# Fitting a nanobody to a TIM barrel protein, side chain by side chain

Binding a soluble protein's surface means competing with water: nonpolar groups gain from burial, while buried polar groups need new partners. That is the problem for this nanobody, aimed at a xylose isomerase-like TIM barrel domain-containing protein. All structures and effects here are computed, not measured.

Target: MTLVDRIGFDAGGAKLEDSLETAIAHGFHYLDFSAECGPNRLDSWSPERANTVREICSRNDIHVSLHTSSGVNIAEVAPFVGDGVDQYLRGYVDLARLLDCHGVVVHGGYHFSSQLEARKTASVERLKRAVAYAEGQGVVLLLENLNFEPNDAEVHYLAHTVDECRLYFDAIPSAHLGWAFTVNHANLVPEGINGFLDAFGVDRIGEVRLADNLGDREVHLKPGQGNIDFQAMFSHLESSGYQKFYTMAFGSLEDKLEAREAFGEYRV

Starting nanobody: QVQLQESGGGLVQAGGSLRLSCAASGNKLGLIYIGWYRQAPGKEREFVAAILGEGLITYADSVKGRFTISRDNAKNTVYLQMNSLKPEDTAVYYCASDSPIYWGQGTQVTVSS

A model of the two together, with the target as the first chain:
């Protein structure tokens, strides 16, 4: 596969079969999608539907990943609610097994500027349990480095710095815990894109998520509208031996098609 | 993409050893995910061992302490050293790469009592 063949898109909550049609029509070989609600909801999958999706993907050389919701807090500490979060993660792993997914992007959760250590512990222990379950199913979870939030935000994400991501990777030394590297999130912290790559390398990365920003807050701008040097970022990843997928997480389909063409002109 | 070929299977007595190899062609494996899975007749495929990067290694409980996975990047090959083999280890062994997306054809391991 060329670099361009490895650049896919975030399909979100759109019906997966419709997103696969889009991928076929425009020569994409990768996408990620959400199973939170609507037509892809975790509890809506029959064996027949799953067989159809696997057949479409196999026939067209399309790979898919799941992306869990930021609204479901794996750092949950409340009784009963936490058990539901464990079940939610297992549900995503089960669907990933059913669809032969490349991976499942997961968040480290969040806190309300309180109970930080308890929430870190809950998050790490819950992810450890989810990874153990995923090991048995042959599924890889991809911890996403999350975005910085300003001091006055209602929630603050865990796993948004190199040190916080390292906490998870050190606590869970498993081949079934990889990394969803979100470059726009890295651009919001002092470590930056290069600081994350220096800390973790590329071998753990299962998906690189692409959007632009100005380094000051979480937005999903088109490449070129912020300050991320995408040419340098692609060159760094590719020269380091990265061979997996990129996901465009910005704009309309037309914006994504334009960006993919521009990325294809890069010297990497 | 990566093409994977398993070798090293065969017939062995219980208590014996085998070393399986997973050789890649097409692209270099680098330090990507390589996993070993096995499937016995009439059973579902099950995880055996995996390696990611230079040394992130996971074993299934049933093989821990008896099996060792290793990587030789110069030869673009991942190995599964299987010691103290039991009849229950009899299966077709598959290697898989890239979380795991690409699969080899499999190699038969038969452990006689």
């Amino acid at each position: 596969m060329t670099l361009v063949d490895r650049i896919g898109f975030d399909a979100g909550g759109a019906k997966l079969e419709d997103s696969l049609e889009t991928a076929i029509a425009h020569g994409f070989h990768y996408l990620d999608f959400s199973a939170e609600c609507g037509p892809n909801r975790l509890d809506s999958w029959s064996p027949e539907r799953a067989n159809t999706v696997r057949e479409i993907c196999s026939r067209n050389d399309i790979h898919v990943s799941l992306h869990t919701s930021s609204g479901v807090n794996i750092a949950e500490v409340a009784p009963f609610v936490g058990d539901g979060v464990d079940q939610y993660l297992r549900g995503y792993v089960d669907l990933a097994r059913l669809l032969d997914c490349h991976g499942v992007v997961v968040h480290g959760g969040y806190h309300f500027s309180s109970q930080l250590e308890a929430r870190k512990t809950a998050s790490v222990e819950r992810l450890k349990r989810a990874v153990a379950y995923a090991e048995g199913q042959g599924v890889v979870l991809l911890l996403e480095n999350l975005n910085f939030e300003p001091n006055d935000a209602e929630v603050h994400y865990l796993a948004h710095t190199v040190d916080e991501c390292r906490l998870y990777f050190d606590a869970i030394p498993s081949a079934h815990l990889g990394w969803a590297f979100t470059v726009n999130h890295a651009n919001l912290v002092p470590e930056g894109i290069n600081g994350f790559l220096d800390a973790f390398g590329v071998d753990r990365i299962g998906e690189v998520r692409l959007a632009d920003n100005l380094g000051d807050r979480e937005v999903h701008l088109k490449p070129g509208q912020g300050n991320i040097d995408f040419q340098a970022m692609f060159s760094h990843l590719e020269s380091s031996g990265y061979q997996k997928f990129y996901t465009m997480a910005f704009g309309s389909l037309e914006d994504k098609l334009e960006a993919r063409e521009a990325f294809g002109e890069y010297r990497v | 993409q990566v093409q994977l070929q398993e070798s090293g299977g065969g017939l062995v007595q219980a208590g014996g050893s085998l070393r399986l190899s997973c050789a890649a062609s097409g692209n270099k494996l680098g330090l990507i995910y390589i996993g070993w899975y096995r499937q016995a007749p009439g059973k579902e495929r099950e995880f055996v061992a995996a390696i990611l990067g230079e040394g992130l290694i996971t074993y299934a409980d049933s093989v821990k302490g008896r099996f060792t996975i290793s990587r030789d990047n110069a030869k673009n090959t991942v190995y599964l050293q299987m010691n103290s083999l039991k009849p229950e280890d009899t299966a077709v062994y598959y290697c898989a790469s890239d979380s795991p997306i690409y699969w080899g054809q499999g190699t038969q391991v038969t452990v006689s009592s």

Numbering is sequential along each chain, and substitutions are always in the binder. The starting design, our first incumbent, has no reliably predicted binding position.

## 1. T58R

With T58R, the binder is predicted to bind more weakly than the incumbent. A small CDR2 hydroxyl side chain gives way to a long cation, but neither version docks convincingly, so no contact explains the drop.

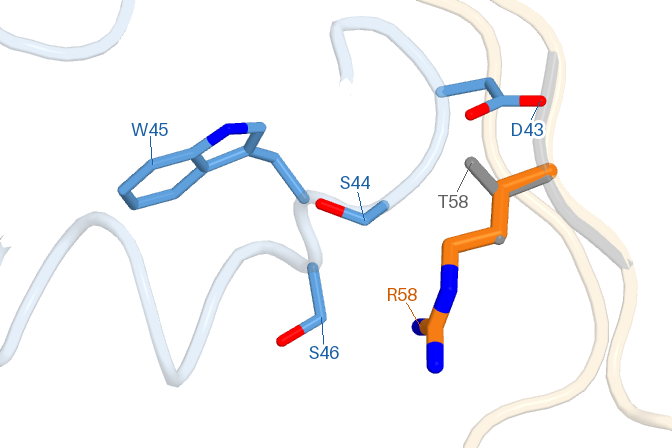
T58R near target S44 and W45, with the old binder overlaid on the new pose (old side chain gray, new orange, target blue). In every panel, a dashed line is a polar contact in that particular model; the discussion ignores those that don't recur across predictions.

## 2. N27L + L31F + T58V

The N27L + L31F + T58V variant is expected to lose affinity. It makes CDR1 and CDR2 greasier, yet its placement remains uncertain.

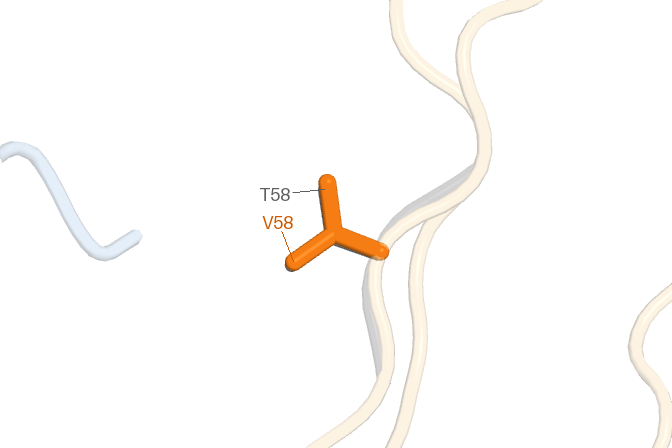
T58V, with the old binder overlaid on the new pose and no target residue near enough to draw.

## 3. A50Y

A50Y weakens predicted binding. It replaces a CDR2 methyl with a bulky phenol, which finds no dependable partner.

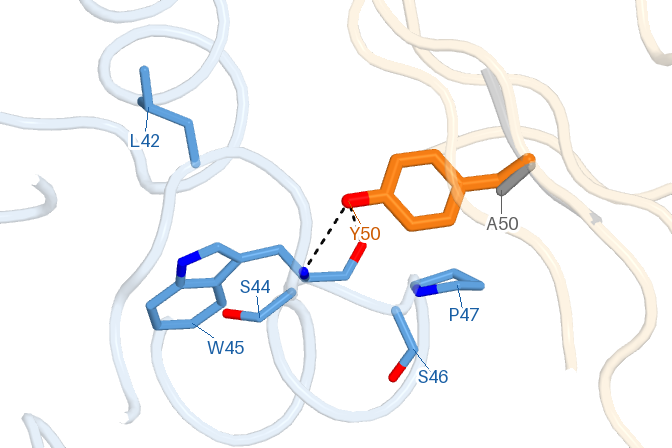
A50Y near target L42, W45 and P47, with the old binder overlaid on the new pose.

## 4. A50V + S99L + I101G

With A50V + S99L + I101G, modelled binding drops. CDR2 gains a little bulk, while CDR3 gains one hydrophobic side chain and loses another. Docking stays unresolved.

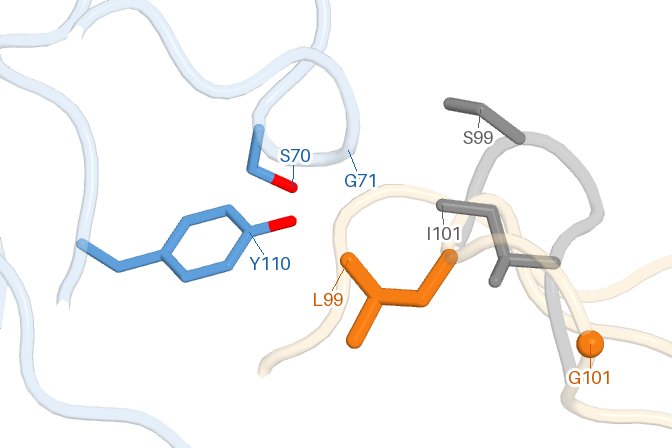
S99L and I101G near target S70, G71 and Y110, with the old binder overlaid on the new pose.

## 5. L52K + G53Y + I57V

After L52K + G53Y + I57V, the binder is expected to bind more loosely. CDR2 takes on a charge and a ring and loses a methylene, with no trustworthy interface to show which matters.

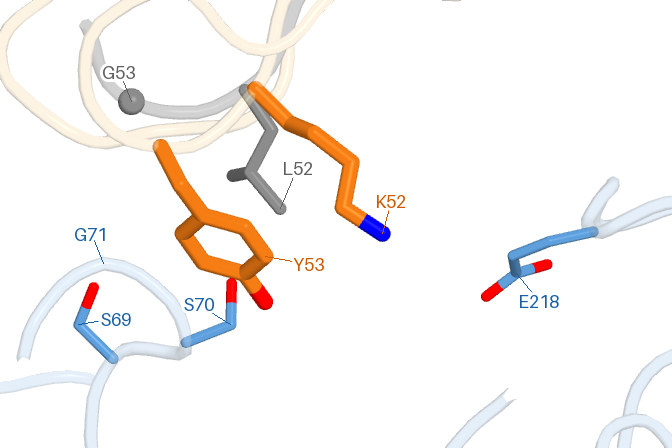
L52K and G53Y near target S69, S70 and E218, with the old binder overlaid on the new pose.

## 6. G53A

Predicted binding with G53A goes down. Even a methyl restricts the backbone angles open to glycine, which could matter in CDR2, though the uncertain docking cannot confirm it.

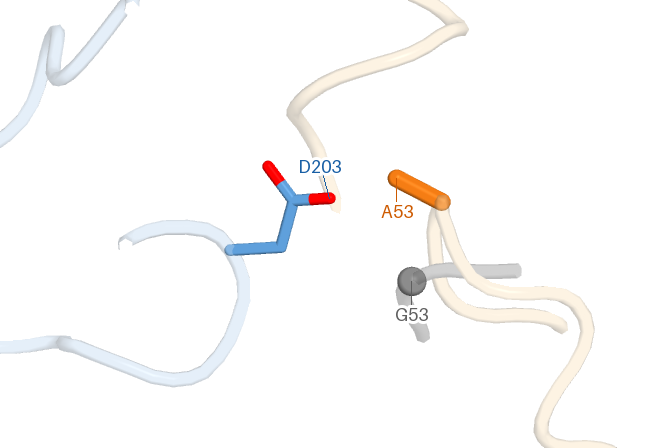
G53A beside target D203.

## 7. I51N

The I51N binder is computed to bind more weakly. This CDR2 position usually faces a nanobody's core, where an amide would sit poorly, but no reliable contacts support an explanation.

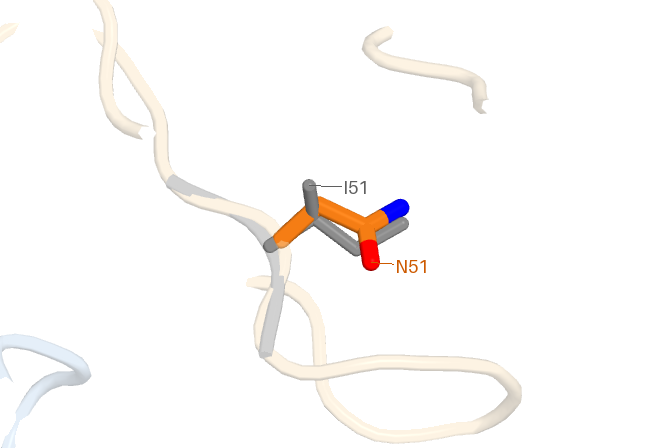
I51N, with the old binder overlaid on the new pose and no target residue near enough to draw.

## 8. D98Y

The D98Y variant is predicted to lose affinity. Trading a CDR3 carboxylate for an aromatic ring leaves the binder unsettled, and the starting design remains the incumbent.

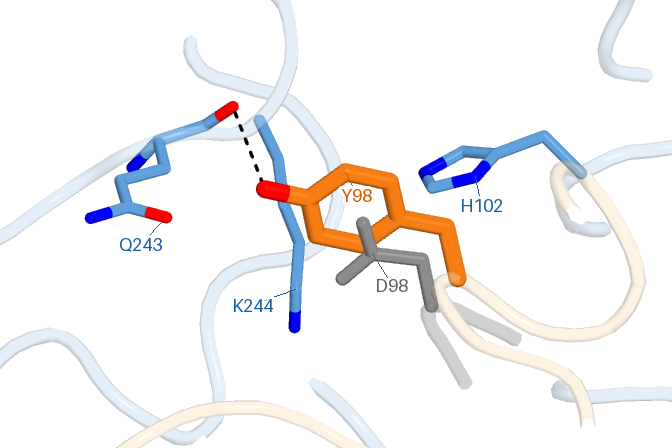
D98Y near target H102, Q243 and K244.

## 9. I101R

I101R greatly strengthens predicted binding, and a credible pose appears. The CDR3 arginine only grazes target H63, D100, C101, G138 and V140. A cation may suit the neighbourhood of acidic D100 better than isoleucine does, though such light contact hardly explains so large a gain. I101R is carried forward.

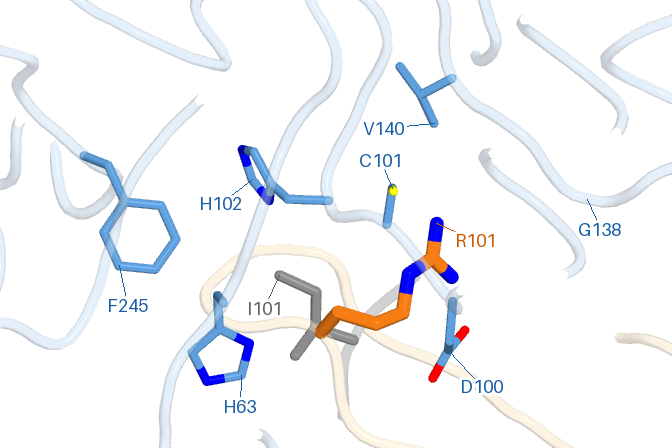
I101R among target H63, D100, C101, G138 and V140.

## 10. Y102L

With Y102L, modelled binding drops. The CDR3 tyrosine hydrogen-bonds to target D61 and rests against H63, whereas leucine, lacking both hydroxyl and ring, holds no lasting contact. Binder L31 also leaves target D203, and binder P100 leaves target F245, suggesting that the tyrosine steadies its surroundings in this pose.

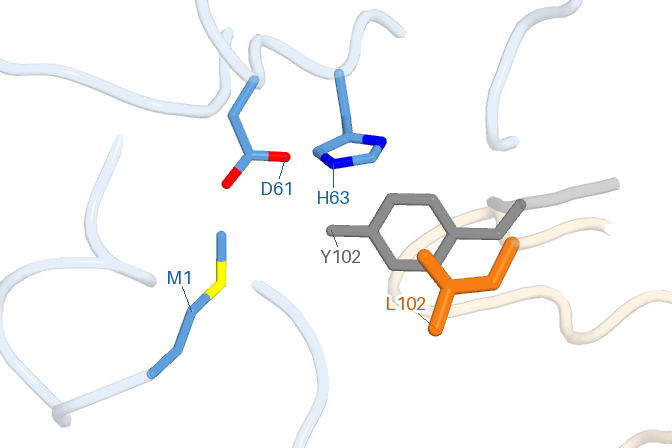
Y102L near target M1, D61 and H63.

## 11. G30T + T58S + P100G

After G30T + T58S + P100G, the binder is expected to bind tighter, and its pose shifts. In CDR2, S58 keeps threonine's hydrogen bond to the target's A175 backbone and exchanges packing on E135 for a hydrogen bond to S174. In CDR3, P100 lies against target M1, H63 and F245, while its glycine replacement merely brushes target D100. CDR1 position 30 has no stable contact either way.

Elsewhere, binder Y37 gains a hydrogen bond to the target's E135 backbone, binder D98 gains one to H63, and binder E54 meets D203. Binder L31 leaves D203, and target R97 loses its salt bridge with binder E44 and its hydrogen bond with binder R45's backbone. A more flexible CDR3 may permit the reseating, but no substitution can take sole credit. All three join the incumbent.

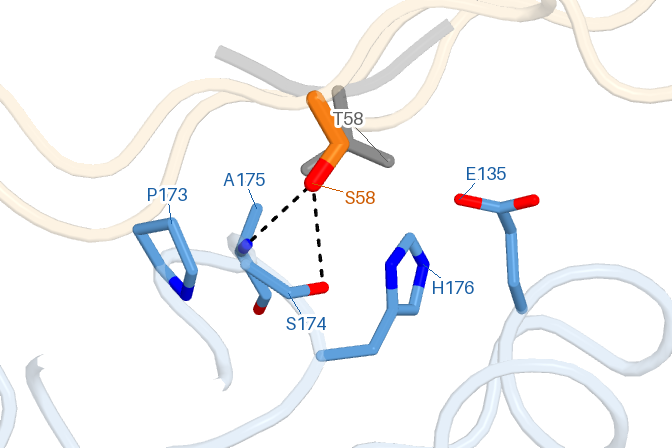
T58S beside target E135, S174, A175 and H176.

## 12. L52W

Predicted binding with L52W goes down. The CDR2 leucine sits against target A175 and R204. Tryptophan keeps those contacts, reaches V140, G206 and K244, and hydrogen-bonds to the D203 backbone, while binder S99 meets target C101. However, binder E54 leaves target D203, and binder D98 loses its bond to H63. The indole may disturb the overall fit more than its extra contacts repay.

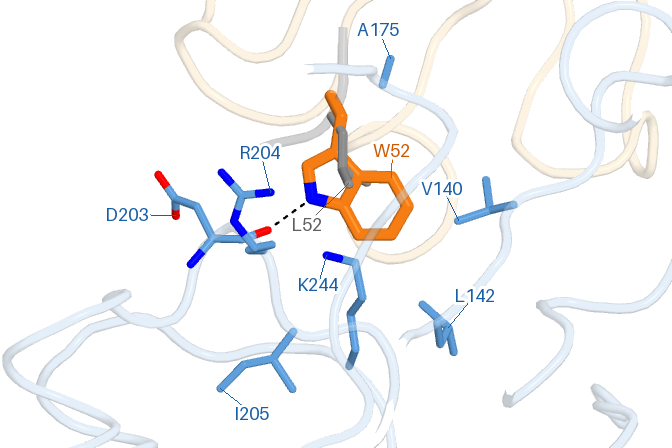
L52W among target V140, A175, D203, R204 and K244.

## 13. G53Q

The G53Q binder is computed to bind far more weakly than the incumbent. Glycine only skims target D203, while glutamine presses against it. Since alanine also fared worse, this CDR2 position probably needs glycine's backbone freedom or its small size.

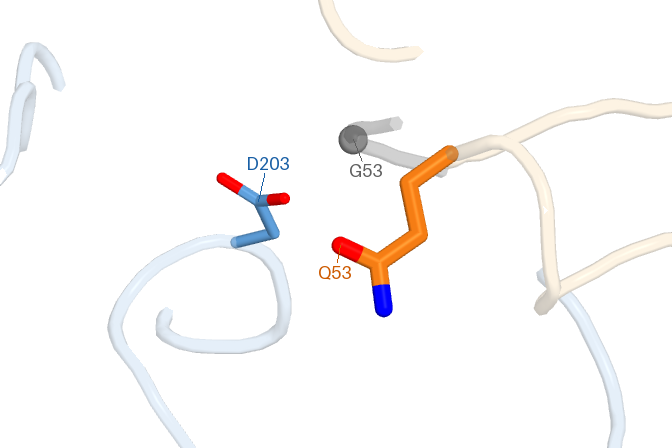
G53Q beside target D203.

## 14. L29S

The L29S variant is predicted to gain a great deal of affinity. In CDR1, leucine contacts target Q243 and F245, and serine keeps only Q243. Binder T30 now lies against F245, and binder I32 adds target H102 and G206, although binder D98's bond to H63 goes. Removing bulk plausibly lets the neighbouring residues settle closer. L29S is carried forward.

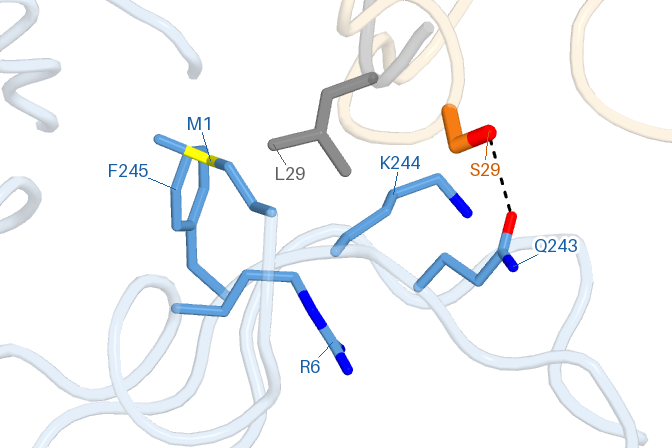
L29S near target R6, Q243, K244 and F245.

## 15. L31I

L31I leaves predicted binding essentially unchanged. Both isomers make only glancing contact from CDR1 with target K244, so branching seems unimportant here. Binder Y37 loses its packing on target G138 at no evident cost, and the incumbent stays.

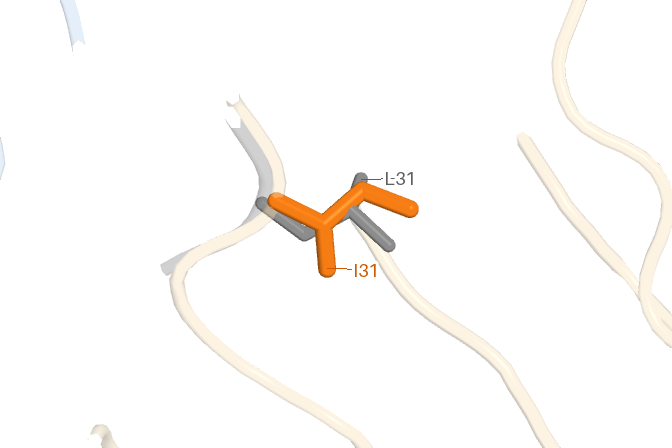
L31I, with no target residue near enough to draw.

## 16. I32T + Y33K + Y102N

With I32T + Y33K + Y102N, modelled binding drops sharply, and the pose is no longer credible. In the incumbent's CDR1, I32 nestles against target H102, V140, G206 and K244, while Y33 covers V140, A175 and H176 and hydrogen-bonds to H176. CDR3's Y102 by now only brushes target H63. Losing the nonpolar cover over V140 is a plausible cause, though the three effects cannot be separated.

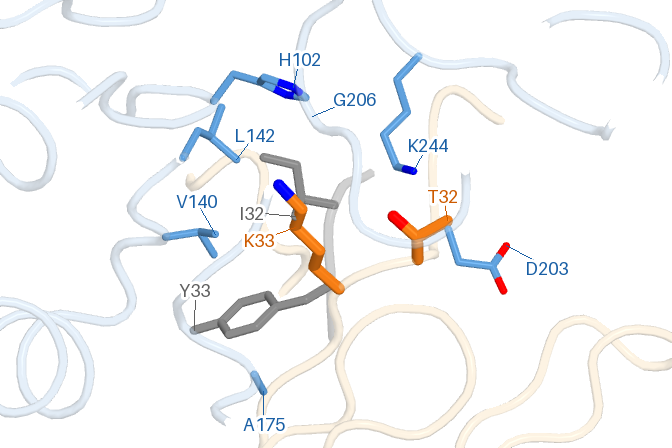
I32T and Y33K near target H102, V140, A175 and K244, with the variant overlaid on the earlier design's pose.

## What this target wants

The best design is variant 14, carrying L29S + G30T + T58S + P100G + I101R. Its interface is confidently modelled, and its predicted binding is far better than the start's.

Final nanobody: QVQLQESGGGLVQAGGSLRLSCAASGNKSTLIYIGWYRQAPGKEREFVAAILGEGLISYADSVKGRFTISRDNAKNTVYLQMNSLKPEDTAVYYCASDSGRYWGQGTQVTVSS

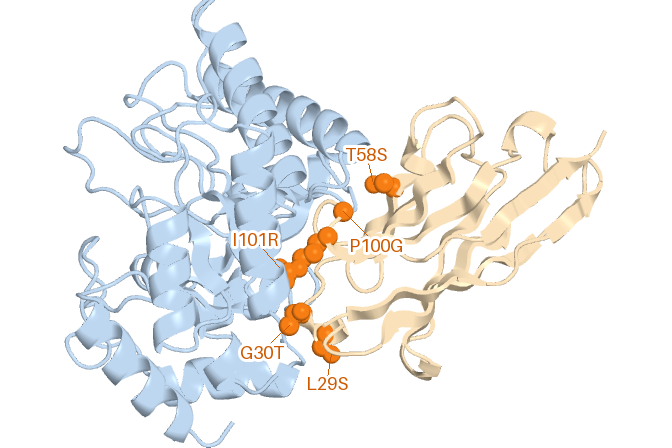
The final complex, with the target pale blue, the binder pale orange and substituted side chains as orange spheres.

In CDR1, the predictions favor hydrophobic I32 and aromatic Y33 over the target's V140 strand, with small S29 against target Q243 and T30 against R6 and F245. In CDR2, they favor moderately sized L52 against target A175 and R204, glycine at 53, and an S58 hydroxyl bonding to target S174 and the A175 backbone. Binder L56 and framework F47 add packing on target P173 and H176, respectively.

In CDR3, they favor hydrogen bonding. Binder R101 now bonds to target H63 and the backbones of C57 and I62, while binder S99 bonds to target R97 and the backbones of C101 and G138. Tyrosine outperforms leucine at binder position 102, at least in the earlier pose.

The predictions argue against tryptophan at binder position 52, a side chain at 53, and making 32, 33 and 102 more polar together. Like charges remain close at binder R45 with target R97 and binder E54 with target D203, and relieving them is untested. Above all, the predictions favor side chains that let their neighbours fit, even when a larger one would touch more of the target.